The target was a protein with a domain of the peptidoglycan recognition protein family: MSRVIHRIIIHCAATPNGRVLGRDGENAAQVIDRWHRARGFHRDAPANDNGLPSIGYHGVIDADGQLLTGRGEEEVGAHVRGYNQDSLGLCLVGTDQFTSAQWAVLRTQILTLRVRWPEATLHGHNEFSSKLCPGFSVPAWAAEDFAPLRDHLCELMP

The starting design was a 65-residue minibinder: MSFDEILELLDELAEEVDDDDIEQFKNVKKYMEEDYKEYEKNGSKESIEDFLEFFYLLIIHLYFN

Here is the predicted structure of the unmutated complex.
Amino acid sequence: MSRVIHRIIIHCAATPNGRVLGRDGENAAQVIDRWHRARGFHRDAPANDNGLPSIGYHGVIDADGQLLTGRGEEEVGAHVRGYNQDSLGLCLVGTDQFTSAQWAVLRTQILTLRVRWPEATLHGHNEFSSKLCPGFSVPAWAAEDFAPLRDHLCELMP
Amino acid sequence: MSFDEILELLDELAEEVDDDDIEQFKNVKKYMEEDYKEYEKNGSKESIEDFLEFFYLLIIHLYFN
Repeated sequence: MSRVIHRIIIHCAATPNGRVLGRDGENAAQVIDRWHRARGFHRDAPANDNGLPSIGYHGVIDADGQLLTGRGEEEVGAHVRGYNQDSLGLCLVGTDQFTSAQWAVLRTQILTLRVRWPEATLHGHNEFSSKLCPGFSVPAWAAEDFAPLRDHLCELMP
Repeated sequence: MSFDEILELLDELAEEVDDDDIEQFKNVKKYMEEDYKEYEKNGSKESIEDFLEFFYLLIIHLYFN
């Protein structure tokens, strides 16, 4: 079943900048899935077979640039109250600074999604709430042709 | 960071949790306190510290992001 996508919304995980979230045999999406299970999220009809019963995002980009699937793009997400029905949610591990690998993967992903949904607008979570997530201005990023924002770039932690 | 230090931080954070989320925040905090007691009986110092850090990150991600 295909959804009409009007918005692509960027989030951060609110975790330490440059630190890989995947650990102890779990990748970052598996960690976030466990957190979202504790929040009470549950996927009614998963459109993919990634073993993540609860994750609310459609994609996750860990600090090392690993792109991980969340909900299938045809599934309604759980990431912005009032805007889940017609949006895709992408999460960057970190708070307000991201590695060069993350910026490169994010740019590629956004350009790919814009080919598929050319009418979709691009946003940060902070456009819909008073919170700082994703820690930078998505409009400012778009105005820089999706180049890494200098004040929001960090090194991968060892 | 000790369990008591984490609890003090969570009490301070509770004052900043959105009204719509406060009941769930309190329930999550309560369940983690119960899990900590069992974990404390059986865990190493290092694993207890990892548990507490991950719990803090979970709270920040879910309620302050």

The site combined an aromatic patch (W35, H36, Y57), a loop running through A13, A14 and P16, and many basic side chains, including R19, R34, R39, R81 and K131. The binder's third helix lay across the patch and the loop, while its second helix met target R39 and R81. Every effect described here comes from a computed assessment of a predicted complex, so neither structures nor outcomes were measured.

## Trial 1: N65→M

Replacing the binder's last residue, N65→M, was predicted to weaken binding greatly. The asparagine had hydrogen-bonded to the backbone of target C12 and rested against A14 and C133. Methionine has no amide to make that bond, which may be why the variant could not be placed reliably.

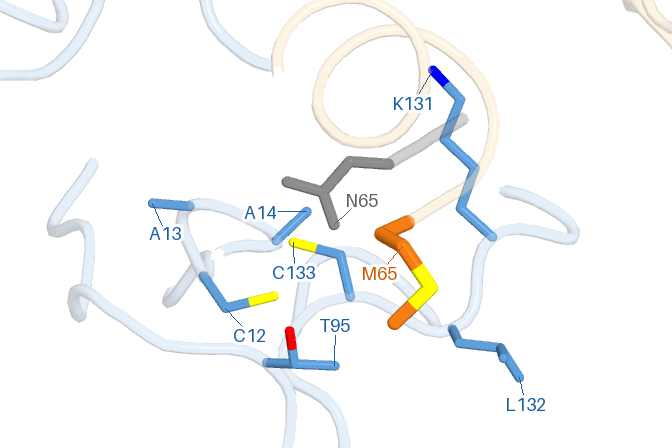
N65→M near target C12, A14 and C133, with the old side chain in gray, the new one in orange and target residues in blue. Dashes in these pictures mark polar contacts in a single prediction; the description keeps to bonds found in a majority of the models.

## Trial 2: E53→D

With E53→D in the third helix, the modelled interface deteriorated sharply. The glutamate had formed a salt bridge with target R19. Aspartate keeps the charge but is a methylene shorter, so reach probably mattered, although the new complex was too uncertain to show it.

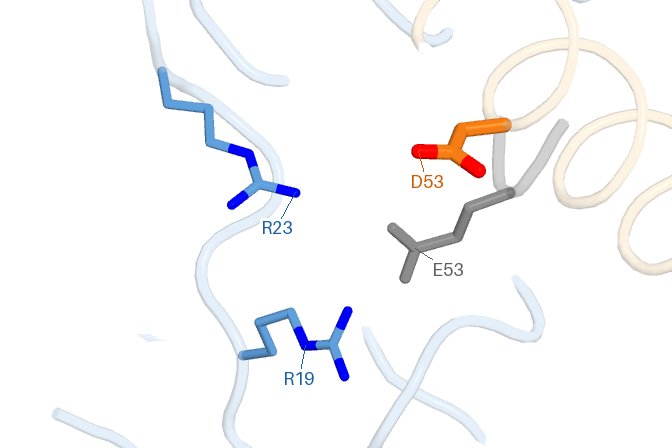
E53→D beside target R19 and R23.

## Trial 3: H61→Y

The third-helix substitution H61→Y was predicted to weaken binding severely. Histidine had nestled among target A13, W35 and Y57, hydrogen-bonding to H36 and the A13 backbone. No dependable binding mode emerged for tyrosine, whose longer side chain may have fitted this pocket poorly.

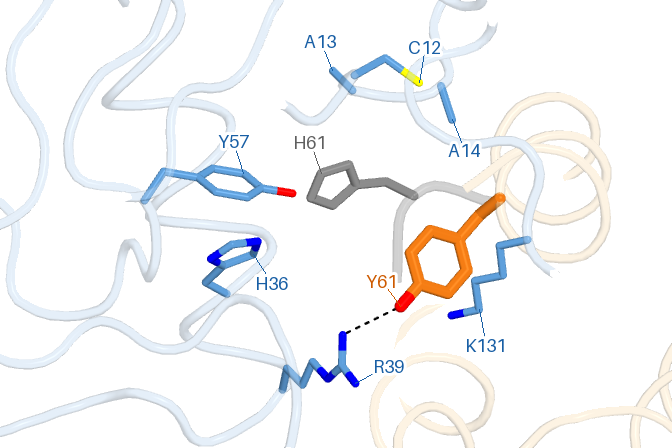
H61→Y among target A13, H36, R39 and Y57.

## Trial 4: H61→F and F64→A

Making H61→F and F64→A together caused a large deterioration in the modelled interface. The first removed the histidine's hydrogen-bonding groups, and the second a ring near the helix end that had only grazed target K131. The binder's placement became uncertain, and the effects of the two could not be separated.

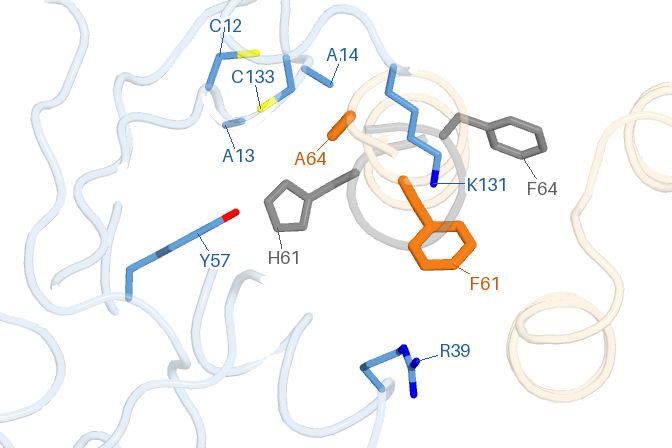
H61→F and F64→A laid onto the earlier design's pose, near target A13, A14, Y57 and K131.

## Trial 5: D20→E

In the second helix, D20→E left predicted binding about the same. Either acid formed a salt bridge with target R81, suggesting that this pairing tolerated a change in length. Elsewhere, binder E53 gained a bridge to target R23, while binder D50 approached the like-charged target D24. The starting sequence remained the working design.

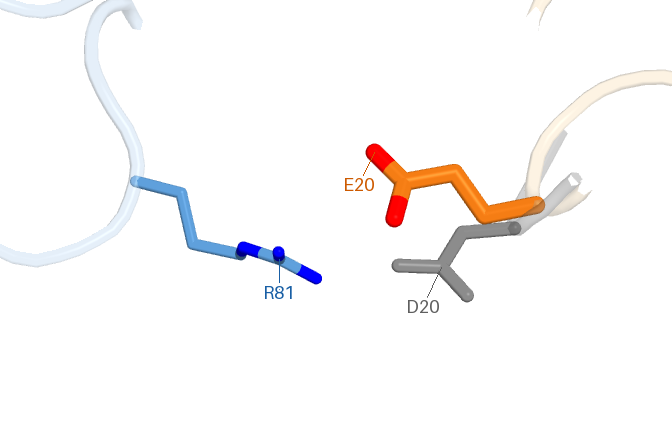
D20→E beside target R81.

## Trial 6: I60→L

The modelled interface improved with I60→L in the third helix. Both isomers merely brushed target A14, so the local contact explained little. Binder D20, Q24 and N27 gained contacts with target R81, F41 and R39, respectively, while others were lost, including the bridge from binder D21 to target R39. Leucine suits a helix better than β-branched isoleucine and may have altered how the binder sat. It was carried forward.

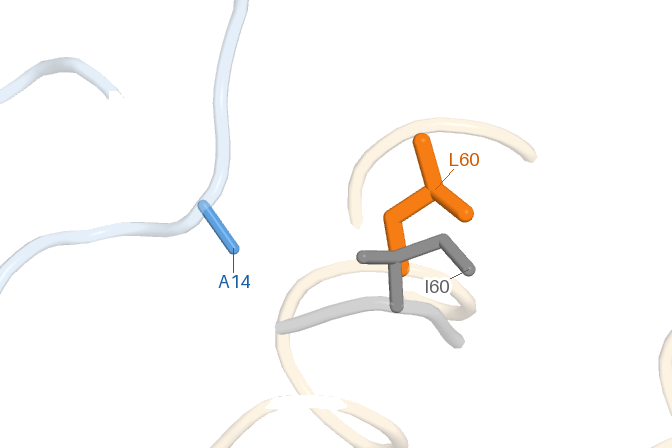
I60→L beside target A14.

## Trial 7: H61→F

On the new working design, H61→F alone was predicted to weaken binding greatly. The histidine had been hydrogen-bonded to target H36, R39 and the A13 backbone. A phenyl ring cannot make such bonds, and in this background the binder found no convincing position.

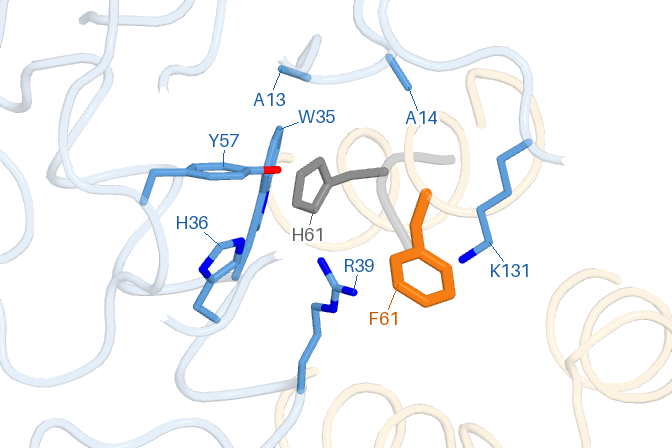
H61→F superimposed on the earlier design's pose, with target A13, W35, H36, R39 and Y57.

## Trial 8: F64→Y

F64→Y, at the end of the third helix, was predicted to strengthen binding and joined the working design. Both rings lay against target A14. The added hydroxyl might suit a partly exposed position, but no new contact accounted for the gain.

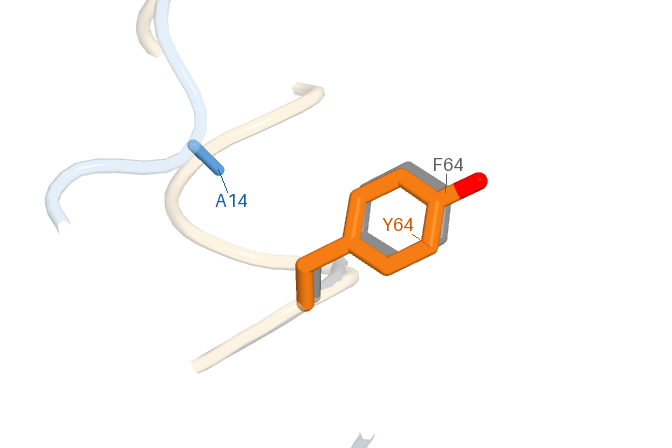
F64→Y next to target A14.

## Trial 9: F54→A

The modelled interface deteriorated badly after F54→A in the third helix. The phenylalanine had covered target V31, R34 and W35. Alanine presumably gave up that surface without offering any interaction in return, and the resulting complex was poorly defined.

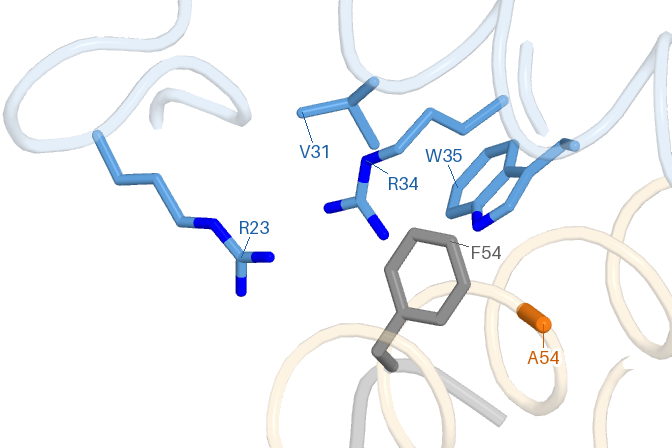
F54→A laid onto the earlier design's pose, near target V31, R34 and W35.

## Trial 10: F54→D

At the same position, F54→D improved the modelled interface greatly. In place of the ring's nonpolar contacts, aspartate made a salt bridge with target R34 and a hydrogen bond to W35. Binder E53 also gained a bridge to target R23 as binder E46 lost one, and binder L57 reached target P16. Taken with the alanine result, this suggested that the position had to engage the target, and that a carboxylate matched the arginine and indole better than a phenyl ring did. D54 was kept.

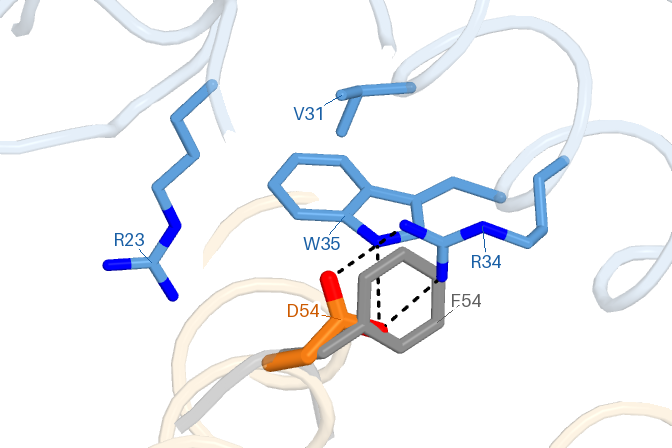
F54→D with target R23, V31, R34 and W35.

## Trial 11: H61→F

Tried with Y64 and D54 now in the binder, H61→F was again predicted to weaken binding severely. The histidine's hydrogen bonds to target A13, H36 and R39 were no longer possible, and the variant had no trustworthy placement. The gains elsewhere apparently did not cushion the change.

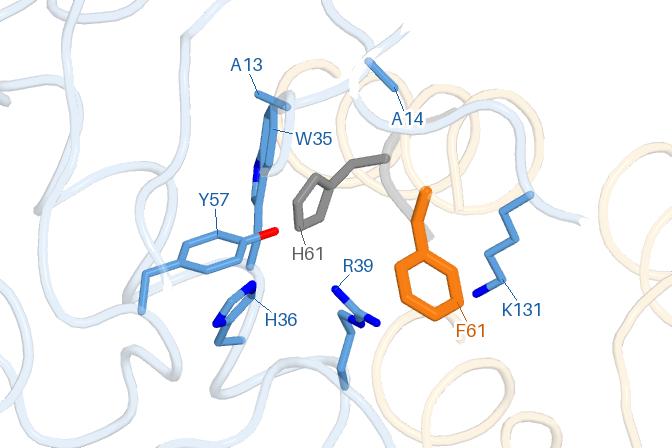
H61→F overlaid on the earlier design's pose, among target A13, W35, H36, R39 and Y57.

## Trial 12: E53→G

A large deterioration of the modelled interface followed E53→G. The glutamate had been bridging target R19 and R23, and without it the binder's position was unresolved. Glycine removes both charge and reach, and may also have loosened the third helix.

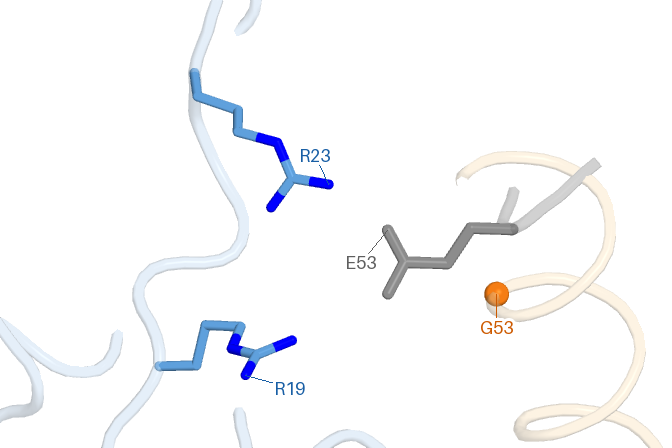
E53→G near target R19 and R23.

## Trial 13: D35→E and H61→F

Together, D35→E in the second helix and H61→F in the third were predicted to strengthen binding, and both entered the working design. The phenylalanine traded the histidine's hydrogen bonds for close packing against target A13, W35, H36, R39 and Y57. Binder Q24 and D54 also settled against target R39 and W35, respectively.

Binder residue 35 had no persistent contact with the target as either acid. Yet it was the only difference from trial 11, so E35 evidently made the phenylalanine acceptable. Glutamate's greater helix propensity might have steadied the binder, but the contacts did not reveal a mechanism.

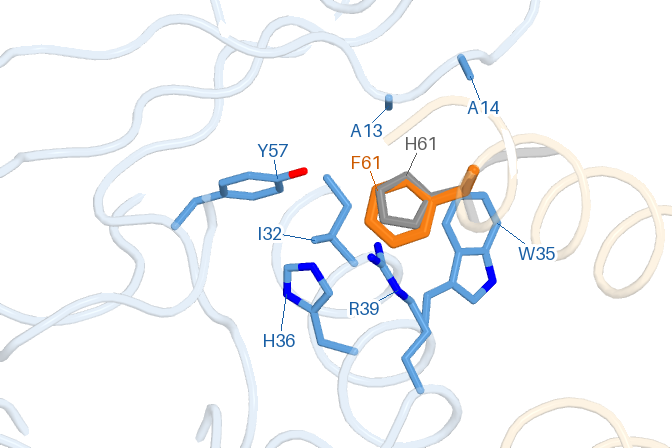
H61→F surrounded by target A13, W35, H36, R39 and Y57.

## Trial 14: Q24→W

The modelled interface deteriorated with Q24→W in the second helix. Tryptophan still leaned on target R39 but lost the glutamine's hydrogen bond to it. Binder D20, N27 and V28 lost packing too, although L58 gained some against target A38. The bulky indole may have disturbed the seating of the second helix.

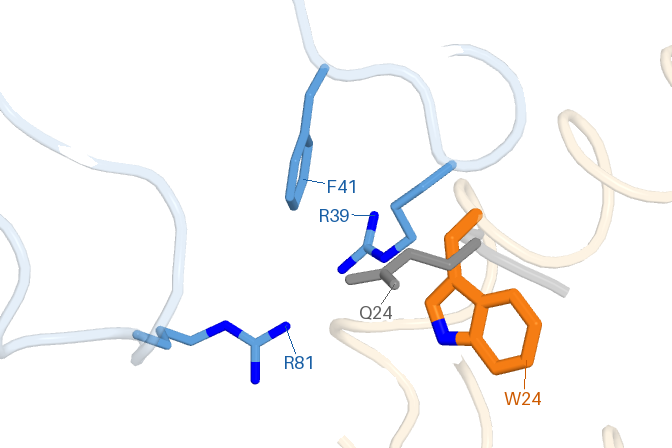
Q24→W near target R39, F41 and R81.

## Trial 15: N27→D and F61→V

Combining N27→D in the second helix with F61→V was predicted to weaken binding greatly. The asparagine had hydrogen-bonded to the backbone of target R39, whereas aspartate, which lacks a side-chain donor, only skimmed that region. Valine touched target A14 and W35 but lost the ring's contacts with A13, H36, R39 and Y57. Either change, or both, could have been responsible.

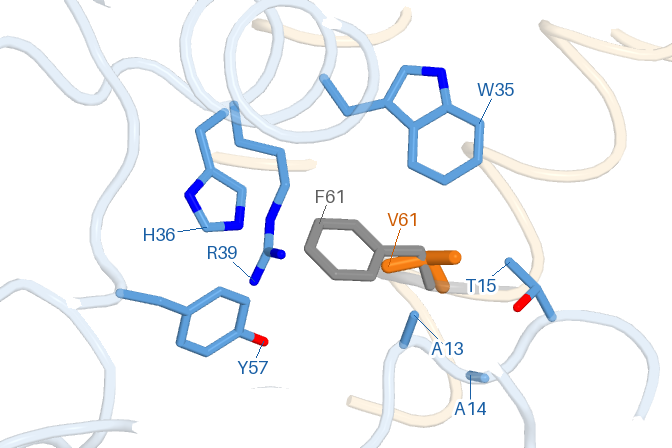
F61→V among target A14, W35, H36, R39 and Y57.

## Trial 16: D21→Y

Predicted binding was essentially unchanged by D21→Y in the second helix, and the substitution was not kept. A salt bridge with target R81 gave way to a hydrogen bond and packing with target K131. Binder D20 took over the bridge to R81, which probably helped to even out the exchange.

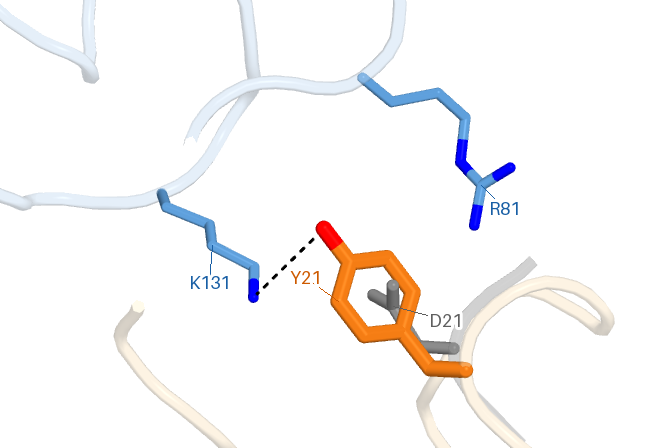
D21→Y with target R81 and K131.

## Trial 17: E53→Y

E53→Y made the modelled interface deteriorate sharply. The salt bridge to target R19 disappeared, and tyrosine made only glancing contact with P16, R19 and R23. Other losses included the hydrogen bond from binder Y31 to target R34. Alongside the aspartate and glycine results, this pointed to a need for negative charge at glutamate's length.

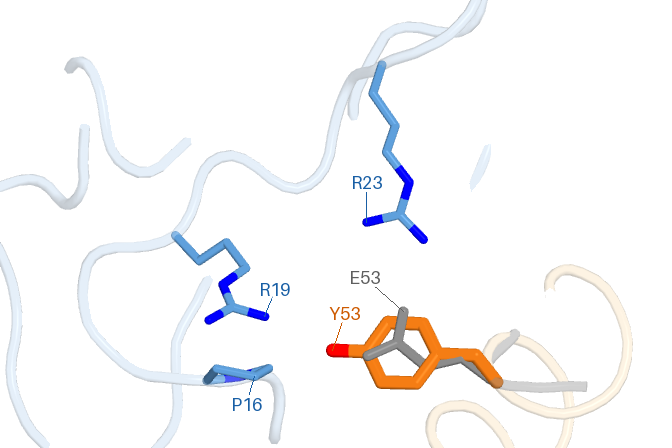
E53→Y beside target P16, R19 and R23.

## Trial 18: L62→R

In the third helix, L62→R was predicted to weaken binding by a wide margin. Leucine had lain against target R39. Arginine kept that contact but brought its positive charge close to target R39 and K131, making repulsion the likely cause. Binder V28, D54 and L57 also lost packing.

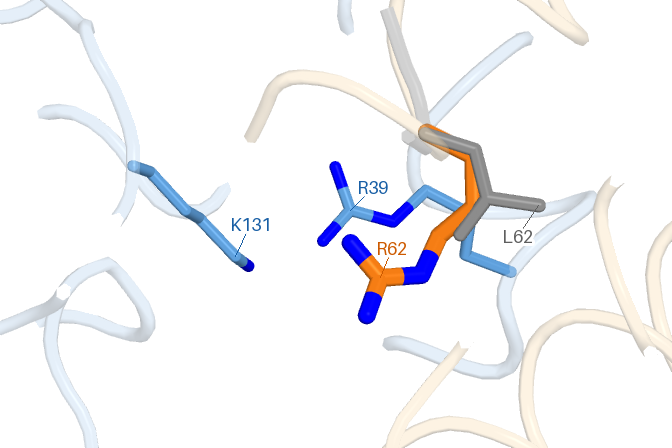
L62→R near target R39 and K131.

## Trial 19: F61→H

The reversion F61→H left the modelled interface about as good as before, and the working design kept F61. Histidine recovered its hydrogen bonds to target A13, H36 and R39 but packed less widely, and binder N65 lost a hydrogen bond to target Y57. With E35 in the binder, either ring therefore served, which suggested that the gain in trial 13 owed more to D35→E than to the phenylalanine.

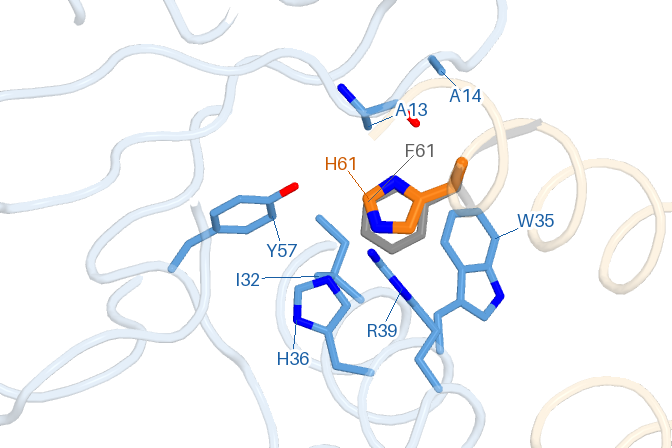
F61→H among target A13, W35, H36, R39 and Y57.

## The final design

The best design was that of trial 13, carrying D35→E, F54→D, I60→L, H61→F and F64→Y, and it was predicted to bind far more strongly than the start.

Its sequence was: MSFDEILELLDELAEEVDDDDIEQFKNVKKYMEEEYKEYEKNGSKESIEDFLEDFYLLILFLYYN

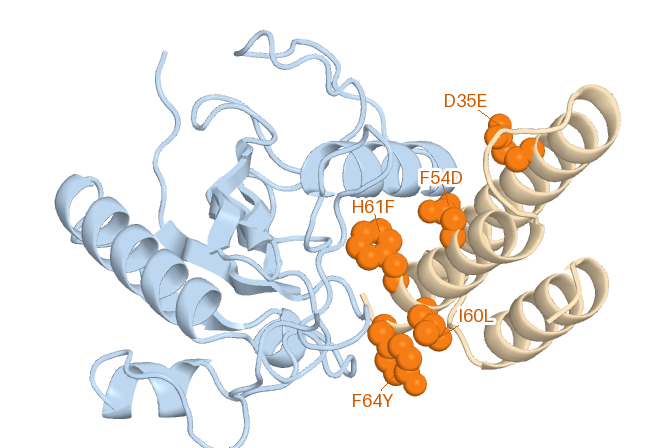
The whole final complex, with the target in pale blue, the binder in pale orange and side chains that differ from the start as orange spheres.

## What this target wants from a binder

The predictions favored a helix that set acids against the target's arginines and nonpolar side chains around its W35. On the binder, that meant glutamate at 53 to reach target R19, aspartate at 54 for target R34 and W35, and leucines at 57, 58 and 62 over target P16, W35 and R39. Position 61 was best filled by histidine or phenylalanine, the latter only alongside binder E35. Leucine at 60 and tyrosine at 64 also helped, for reasons their own contacts left unclear.

Around this core, the favored designs kept the binder's amides, with Q24 and N27 bonded to target R39 and N65 to the backbone of target C12. An acid near target R81 was a recurring feature, though binder positions 20 and 21 each tolerated change. The predictions argued against shortening or neutralizing binder E53, and against alanine at 54, tryptophan at 24, methionine at 65 and a positive charge at 62. Tyrosine at 61 fared poorly in the starting background, as did valine there later when paired with N27→D.